# Swaps in a minibinder against a Bacillaceae RNA 2',3'-cyclic phosphodiesterase

The binder covers a stretch of strands and adjoining loops on RNA 2',3'-cyclic phosphodiesterase from Bacillaceae, where aromatic side chains lie among charged groups and exposed backbone. Every structure and every effect on binding described here is predicted by computation rather than measured.

Target sequence: MHYFLAIPLPNEVKQQLHAFISEWKAPFRLFVHEADYHITLAFLGRATETERKQIAALMPDVIQRHRVFSLQLSEVYSFGSRILWYGVKEEPCLFSLRQDVYDVCRQIGFSLDARPFTPHITLAKKWNGSFPFSLETYPRKIEGEDIRFFVHDVVLYETHMDQTPKYKPLMRFPLS

Starting binder, 78 residues: GNDDEKDQGGLFKGENPKEKSREDVQQLAIMKKMGYSVATLKEYANIILDAIAKGKFDAKDLSKEALAFVKEIAALPQ

Modelled complex:
């Protein structure tokens, strides 16, 4: 059982992302389910009951020091043909929040990915077309005003690989 | 951490040092295109250069253009 801490998206935003990618009609092997869209802050992997209790004890005070802030989505990007994702415009509040999440998790003893934080929403994985993937042949951005939403919570998710949707909220930590 | 990397047993193909370094440079380029601040871009560039200096990546795994790009970003004034 794997665990991660993430920012949940409003249902309206998830619906917009789903509609957008569905219109591509593109042959990816895996589409992230609409209910599973999120922005990951920290991937924990396995987490013992003791470690999860430590998260519950330490995380609330740290997260509530952060005031609610908004994020703005940018446009679609890809890492080759492997992963399709929606970008997030830079927001310093998000980076501060993620750093504090990292600090709590490291204090508990989690070994976390040291690569730079790149906020994103994964949409699809593993191109399966009979022709090479080219991002340039698809709309890169949801039409209209850029999507903006408020960050109210950090959520600890539990991954159930045998289910769809597969991410189950376990703990919710509100911002102020 | 990205939880999507682990959903399918190592979802990112860039698990070897060569692919990881290329993906990190691609991330830096995309963040620049998105208009991320110079401070953030320099931090990312310095993480890549530090990984090379520590032997986690071989500089020869990157094209001359990719390495020059990373060094250029790292050198930007704050």
């Amino acid at each position: 059982m794997h665990y991660f801490l993430a920012i949940p998206l409003p249902n309206e935003v998830k619906q917009q992302l789903h509609a957008f990618i569905s219109e591509w009609k593109a042959p990816f092997r895996l589409f992230v389910h609409e209910a599973d869209y999120h922005i990951t802050l920290a991937f924990l992997g396995r987490a013992t009951e003791t470690e999860r209790k430590q998260i519950a004890a330490l995380m609330p005070d740290v997260i509530q020091r952060h005031r609610v802030f908004s994020l703005q989505l940018s446009e679609v990007y890809s890492f080759g043909s492997r992963i399709l994702w929606y970008g997030v415009k830079e927001e310093p509040c998000l980076f501060s929040l993620r750093q504090d999440v990292y600090d709590v998790c490291r204090q508990i003893g989690f070994s976390l990915d040291a690569r730079p934080f790149t906020p994103h929403i994964t949409l699809a994985k593993k191109w399966n077309g009979s022709f090479p993937f080219s991002l340039e042949t698809y709309p890169r951005k949801i039409e209209g005003e850029d999507i903006r939403f408020f960050v109210h919570d950090v959520v600890l998710y539990e991954t159930h690989m045998d289910q769809t949707p597969k991410y189950k909220p376990l703990m919710r930590f509100p911002l102020s | 951490g990205n939880d999507d990397e682990k959903d399918q047993g190592g979802l990112f193909k860039g698990e070897n040092p060569k692919e990881k370094s290329r993906e990190d440079v691609q991330q830096l380029a995309i963040m620049k295109k998105m208009g991320y601040s110079v401070a953030t871009l320099k931090e990312y560039a310095n993480i890549i250069l530090d990984a090379i200096a520590k032997g986690k990546f071989d500089a020869k795994d990157l094209s001359k253009e990719a390495l020059a790009f990373v060094k250029e970003i790292a050198a930007l004034p704050q």

Each variant is compared with the template, the best design so far, and its swaps carry forward only if it becomes the new template. Swapped residues belong to the binder, and the partners they touch belong to the target.

## D3H/D4Y

Asp3 and Asp4, in the binder's opening loop, both hydrogen-bond to target Tyr167. Replacing them is predicted to be tolerated. His3 grazes Arg29 and Leu30, while Tyr4 finds no lasting partner, suggesting that the original bonds contribute little.

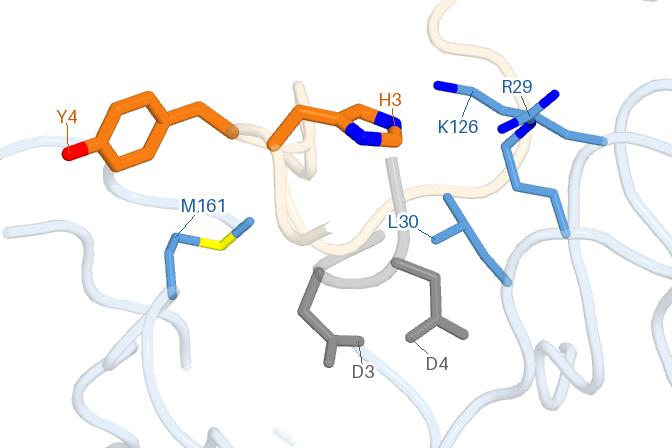
D3H/D4Y near target Arg29 and Leu30, with old side chains gray, new ones orange and target residues blue. Dashes in these pictures mark polar contacts in a single prediction; a bond that most other predictions lack is treated as absent in the text.

## D3Y/K13Q

In the same loop, Asp3 bonds to target Tyr167 and Lys13 rests against Arg82. The variant scores level with the template. Tyr3 now meets Leu30 and Gln13 meets Ile83, apparently an even trade.

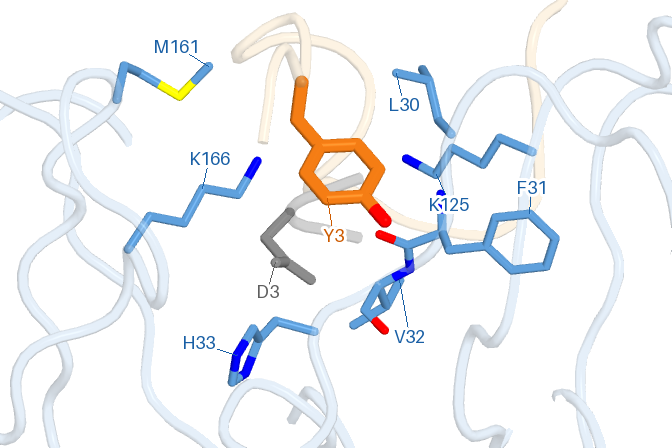
D3Y near target Leu30, Phe31 and Lys125.

## D4R/S37I

Asp4 bonds to target Tyr167, while Ser37, between helices 1 and 2, holds Glu90 through both backbone and side chain. These swaps are predicted to be severely damaging. No reliable binding arrangement emerges. Isoleucine lacks serine's hydroxyl and arginine reverses a charge, so either could be responsible.

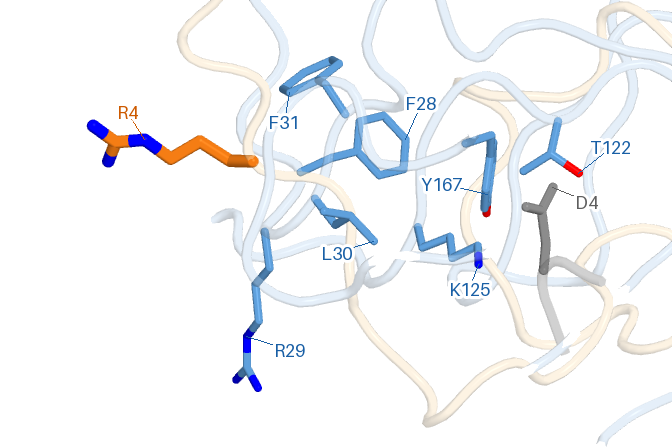
D4R overlaid on the template near target Lys125 and Tyr167.

## F12Q/M34L

Loop residue Phe12 touches target Phe79, and Met34 in helix 1 lies against Tyr77, Trp85 and Gly87. The variant underperforms in silico. The binder shifts, with the Gln12 backbone bonding to Arg82 and Leu34 meeting Ser74 and Tyr77. Reduced cover of the target's aromatic rings may be the cost.

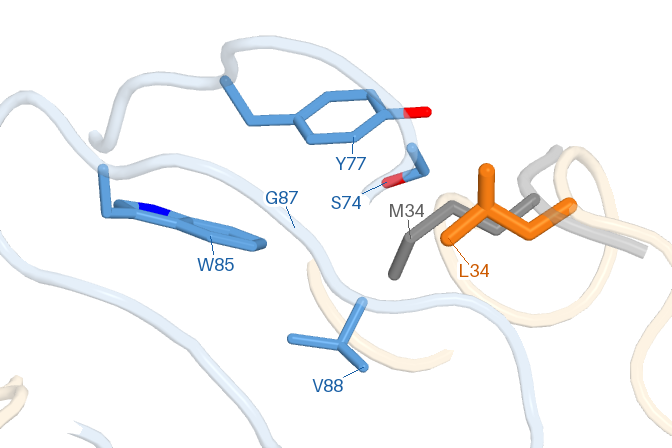
M34L beside target Ser74, Tyr77 and Trp85.

## Q8F/Y36E

Loop residue Gln8 has no regular partner. Tyr36, between the helices, hydrogen-bonds to the backbone of target Val88 and nestles against Lys89, Glu90 and Phe95. The pair is computed to be strongly unfavorable, and the binder cannot be placed with confidence. Losing the ring and bringing negative charge toward Glu90 is a plausible cause, though Phe8 may contribute.

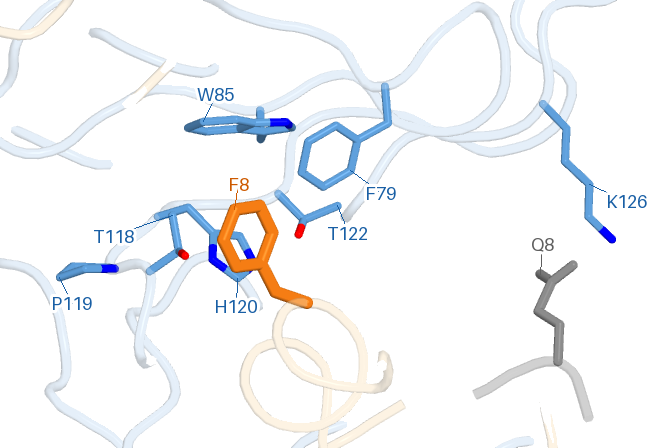
Q8F overlaid on the template near target Phe79, Trp85 and His120.

## Q27V

Gln27 in helix 1 contacts target Phe79 and Thr118, hydrogen-bonding to the latter. The swap is predicted to be advantageous, and this variant becomes the template.

Val27 keeps both neighbors without the bond. The binder settles differently, gaining bonds from its Gly9 backbone to target Thr40 and from its Tyr44 to target Thr118. A compact nonpolar side chain probably suits the phenyl ring and threonine methyl better than a flexible amide does.

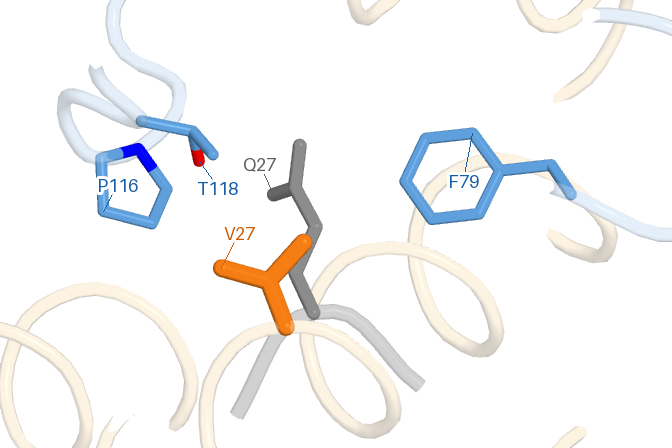
Q27V beside target Phe79 and Thr118.

## G10L/Y36V

Loop residue Gly10 skims target Thr40, His120 and Thr122, while Tyr36 bonds to Val88 beside Phe95. The variant scores far below the template. Leu10 only brushes Phe43 and Asp113, Val36 hardly reaches Glu90, and the binder moves, parting its Val27 from target Phe79. Valine seems too short to replace tyrosine, although losing glycine's flexibility could also matter.

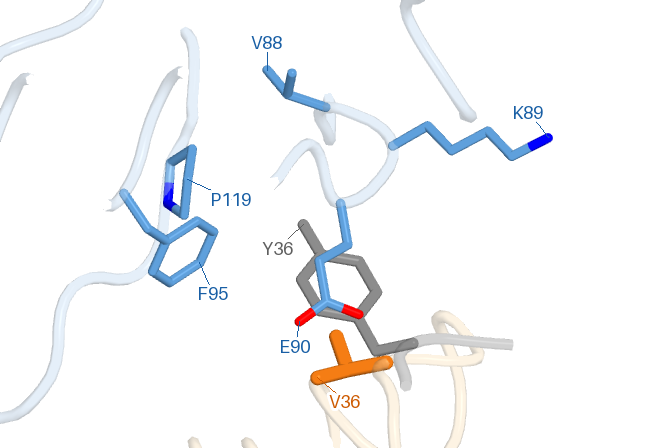
Y36V near target Val88, Glu90 and Phe95.

## G9T/M34E

The loop backbone at Gly9 bonds to target His38 and Thr40, and Met34 now leans on Tyr77. The swaps are predicted to be harmless but bring no gain. Thr9 touches Phe43, while Glu34 stays against Tyr77 and hydrogen-bonds to it and Ser74. Those hydroxyls may explain why a polar residue fits here.

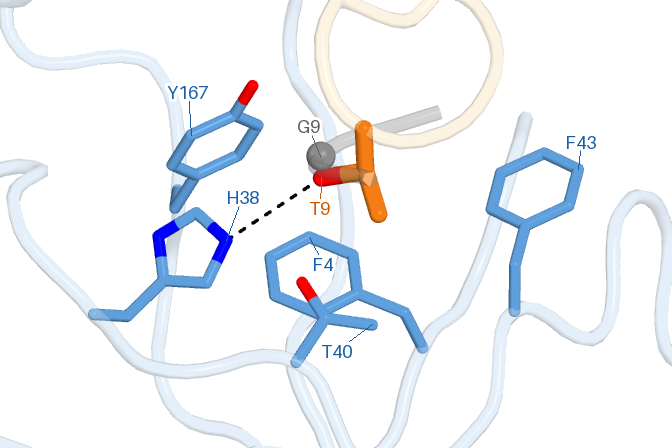
G9T near target His38, Thr40 and Phe43.

## F12Y/D24W

Phe12 sits against target Phe79 and Thr118, while Asp24 in helix 1 forms a salt bridge with Arg115 and touches Pro116. The result is computed to be unfavorable. In a shifted complex, Tyr12 leaves Phe79 and bonds to Arg115, Pro116 and Thr118, while Trp24 lies over Arg115 and Pro116. These contacts may not repay the lost salt bridge and aromatic pairing.

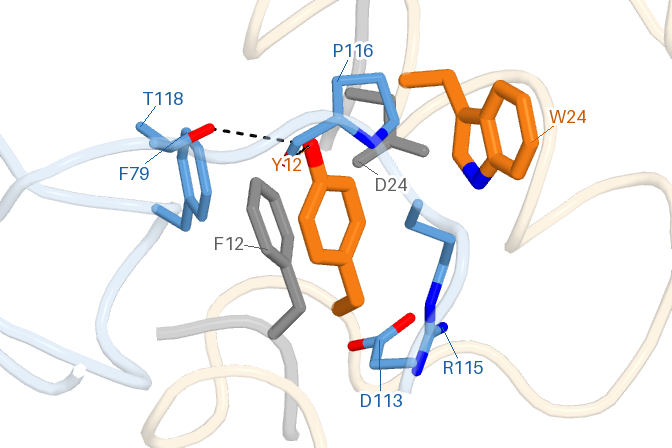
F12Y/D24W near target Phe79, Arg115 and Pro116.

## G10E/Y36R

Gly10 lightly touches the target around His120, and Tyr36 fills the site between Val88 and Phe95. This combination is predicted to be very harmful. Without a dependable model of the complex, contacts cannot explain why, but a flexible, charged arginine is a poor mimic of tyrosine's ring.

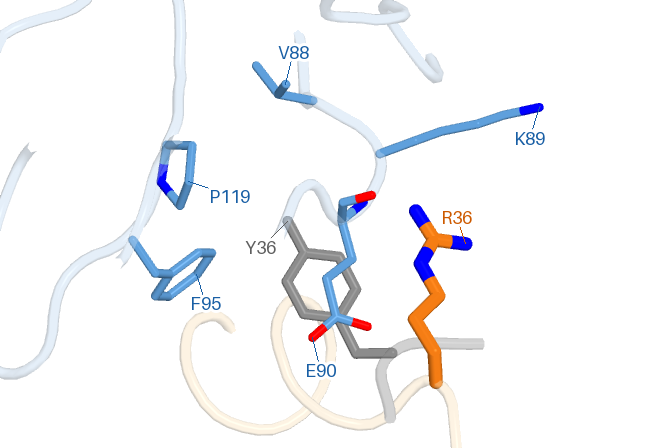
Y36R overlaid on the template near target Lys89, Glu90 and Phe95.

## G14S/Y36L

Loop residue Gly14 grazes target Arg82 and Arg115, while Tyr36 engages Val88, Lys89, Glu90 and Phe95. The variant underperforms badly in silico. Ser14 keeps the same faint contacts, but Leu36 retains only Glu90 as the binder shifts. Hydrophobicity alone appears insufficient at position 36.

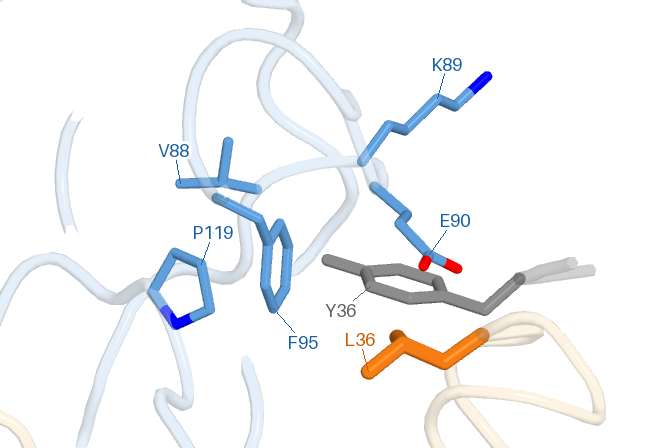
Y36L near target Val88, Glu90 and Phe95.

## M31K/I47Y

Met31 in helix 1 makes only glancing contact with target Phe95, Phe117, Thr118 and Pro119. Ile47 in helix 2 rests on Pro116. The variant scores above the template and replaces it.

Lys31 hydrogen-bonds to Thr118 and the Phe117 backbone, while Tyr47 spans Arg115 and Pro116. Lysine probably satisfies oxygen atoms that methionine cannot, and tyrosine offers a broader face. The binder also repositions, and neither swap can be credited alone.

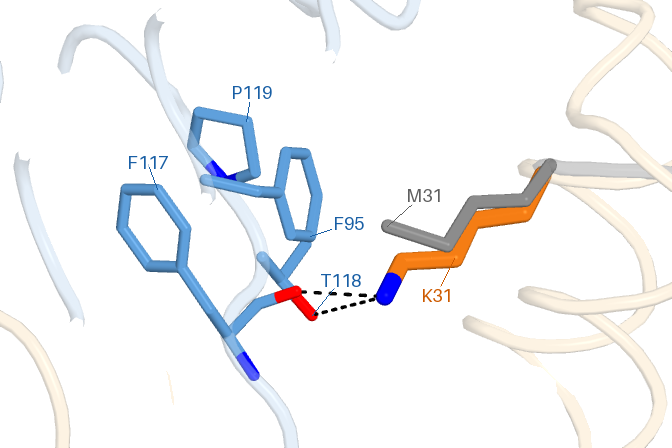
M31K beside target Phe117 and Thr118.

## E23Q

Glu23 in helix 1 touches target Phe79 and forms a salt bridge with Arg82. Removing its charge is computed to be neutral. Gln23 stays against Phe79 and hydrogen-bonds to Arg82, so a polar group of similar reach seems sufficient.

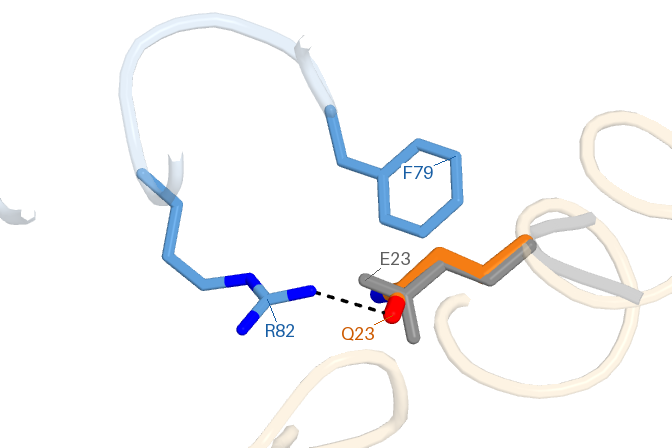
E23Q beside target Phe79 and Arg82.

## G9A/Y36H

Gly9 now only skims target Thr40, His120 and Thr122, while Tyr36 keeps its bond to Val88 and its surrounding contacts. The variant scores below the template. Ala9 meets target Thr40, and His36 touches only Glu90. Although aromatic, histidine probably lacks the reach to bond to Val88.

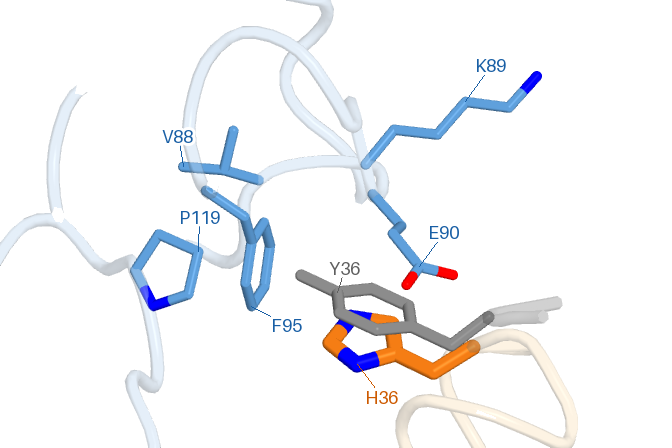
Y36H near target Val88, Glu90 and Phe95.

## E15L/F57Y

Glu15 and Phe57 occupy separate loops, and neither contacts the target consistently. The swaps are predicted to be helpful, and both enter the template.

Leu15 lies along Arg82, and Tyr57 hydrogen-bonds to Arg115. Arginine offers both a hydrocarbon stem for nonpolar contact and a tip that donates hydrogen bonds, so either new contact could account for the gain.

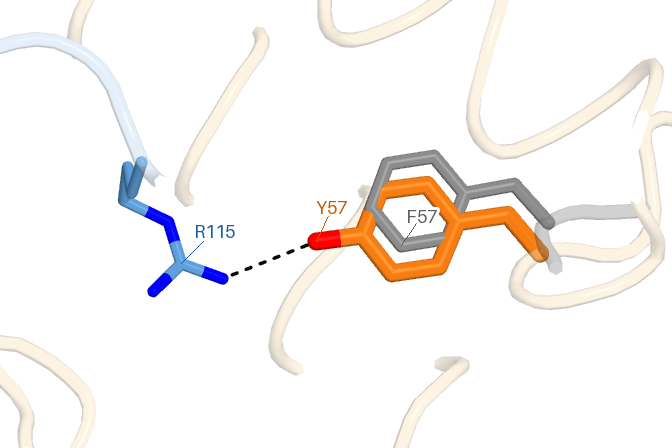
F57Y beside target Arg115.

## K6D/Q8N

In the opening loop, Lys6 touches target Phe43 and bonds to the Ser111 backbone, while Gln8 now bonds to the Arg115 backbone. The variant matches the template in silico. Asp6 forms a salt bridge with Lys166, and Asn8 touches Phe4 and bonds to target His38 and Thr40. This loop seems to have several comparable resting places.

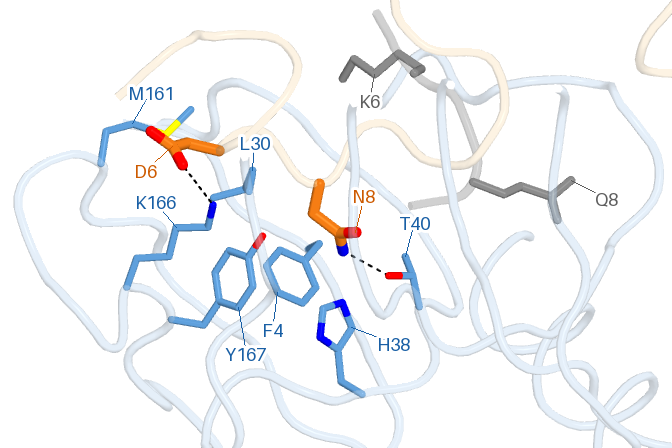
K6D/Q8N near target His38, Thr40 and Lys166.

## S37N

Ser37 bonds to target Glu90 through backbone and side chain. Asparagine is predicted to be tolerated, leaving the template unchanged. Both interactions persist, presumably because an amide can donate a hydrogen bond much as a hydroxyl does.

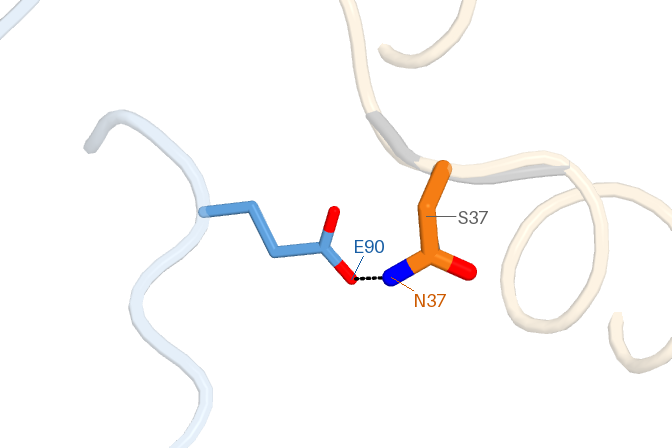
S37N beside target Glu90.

## D3N/K33Q

Asp3 has no stable partner in this template, and Lys33 in helix 1 sits near the similarly charged target Arg140. The variant scores about the same as the template. Asn3 remains free and Gln33 brushes Glu75 and Tyr77, suggesting that the repulsion costs little.

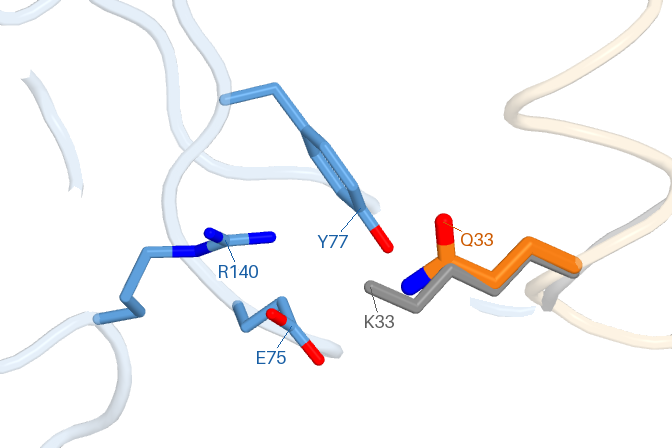
K33Q near target Glu75, Tyr77 and Arg140.

## What this target wants from a binder

The best design carries E15L/Q27V/M31K/I47Y/F57Y. It scores far above the start, and its interface is predicted with confidence.

Final sequence: GNDDEKDQGGLFKGLNPKEKSREDVQVLAIKKKMGYSVATLKEYANYILDAIAKGKYDAKDLSKEALAFVKEIAALPQ

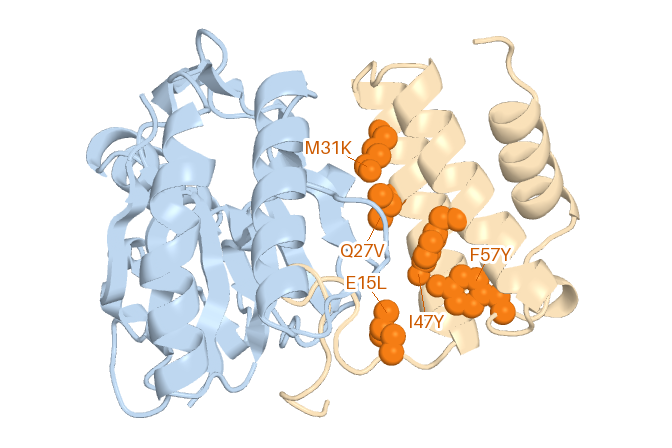
The final complex, with the target pale blue, the binder pale orange and side chains that differ from the start as orange spheres.

The predictions favor tyrosine at binder position 36, bonded to the backbone of target Val88 and lying against Phe95. Every variant replacing it scores lower, although each includes a second swap. Next door, position 37 suits serine or asparagine as a donor to target Glu90.

Over target Tyr77, Phe79 and Trp85, the models favor nonpolar cover from binder Leu11, Val27 and Ile30, though only valine's benefit is isolated. Along target Arg115 to Thr118, they favor a donor at binder position 31 together with a broad ring at 47, alongside the salt bridge from Asp24. Binder Leu15 and Tyr57 are jointly favored against target Arg82 and Arg115.

The predictions leave latitude near the binder's N-terminus and at positions 23 and 33. They argue against replacing Tyr36, and against the pairs that remove Phe12 or the side-chain donor at position 37.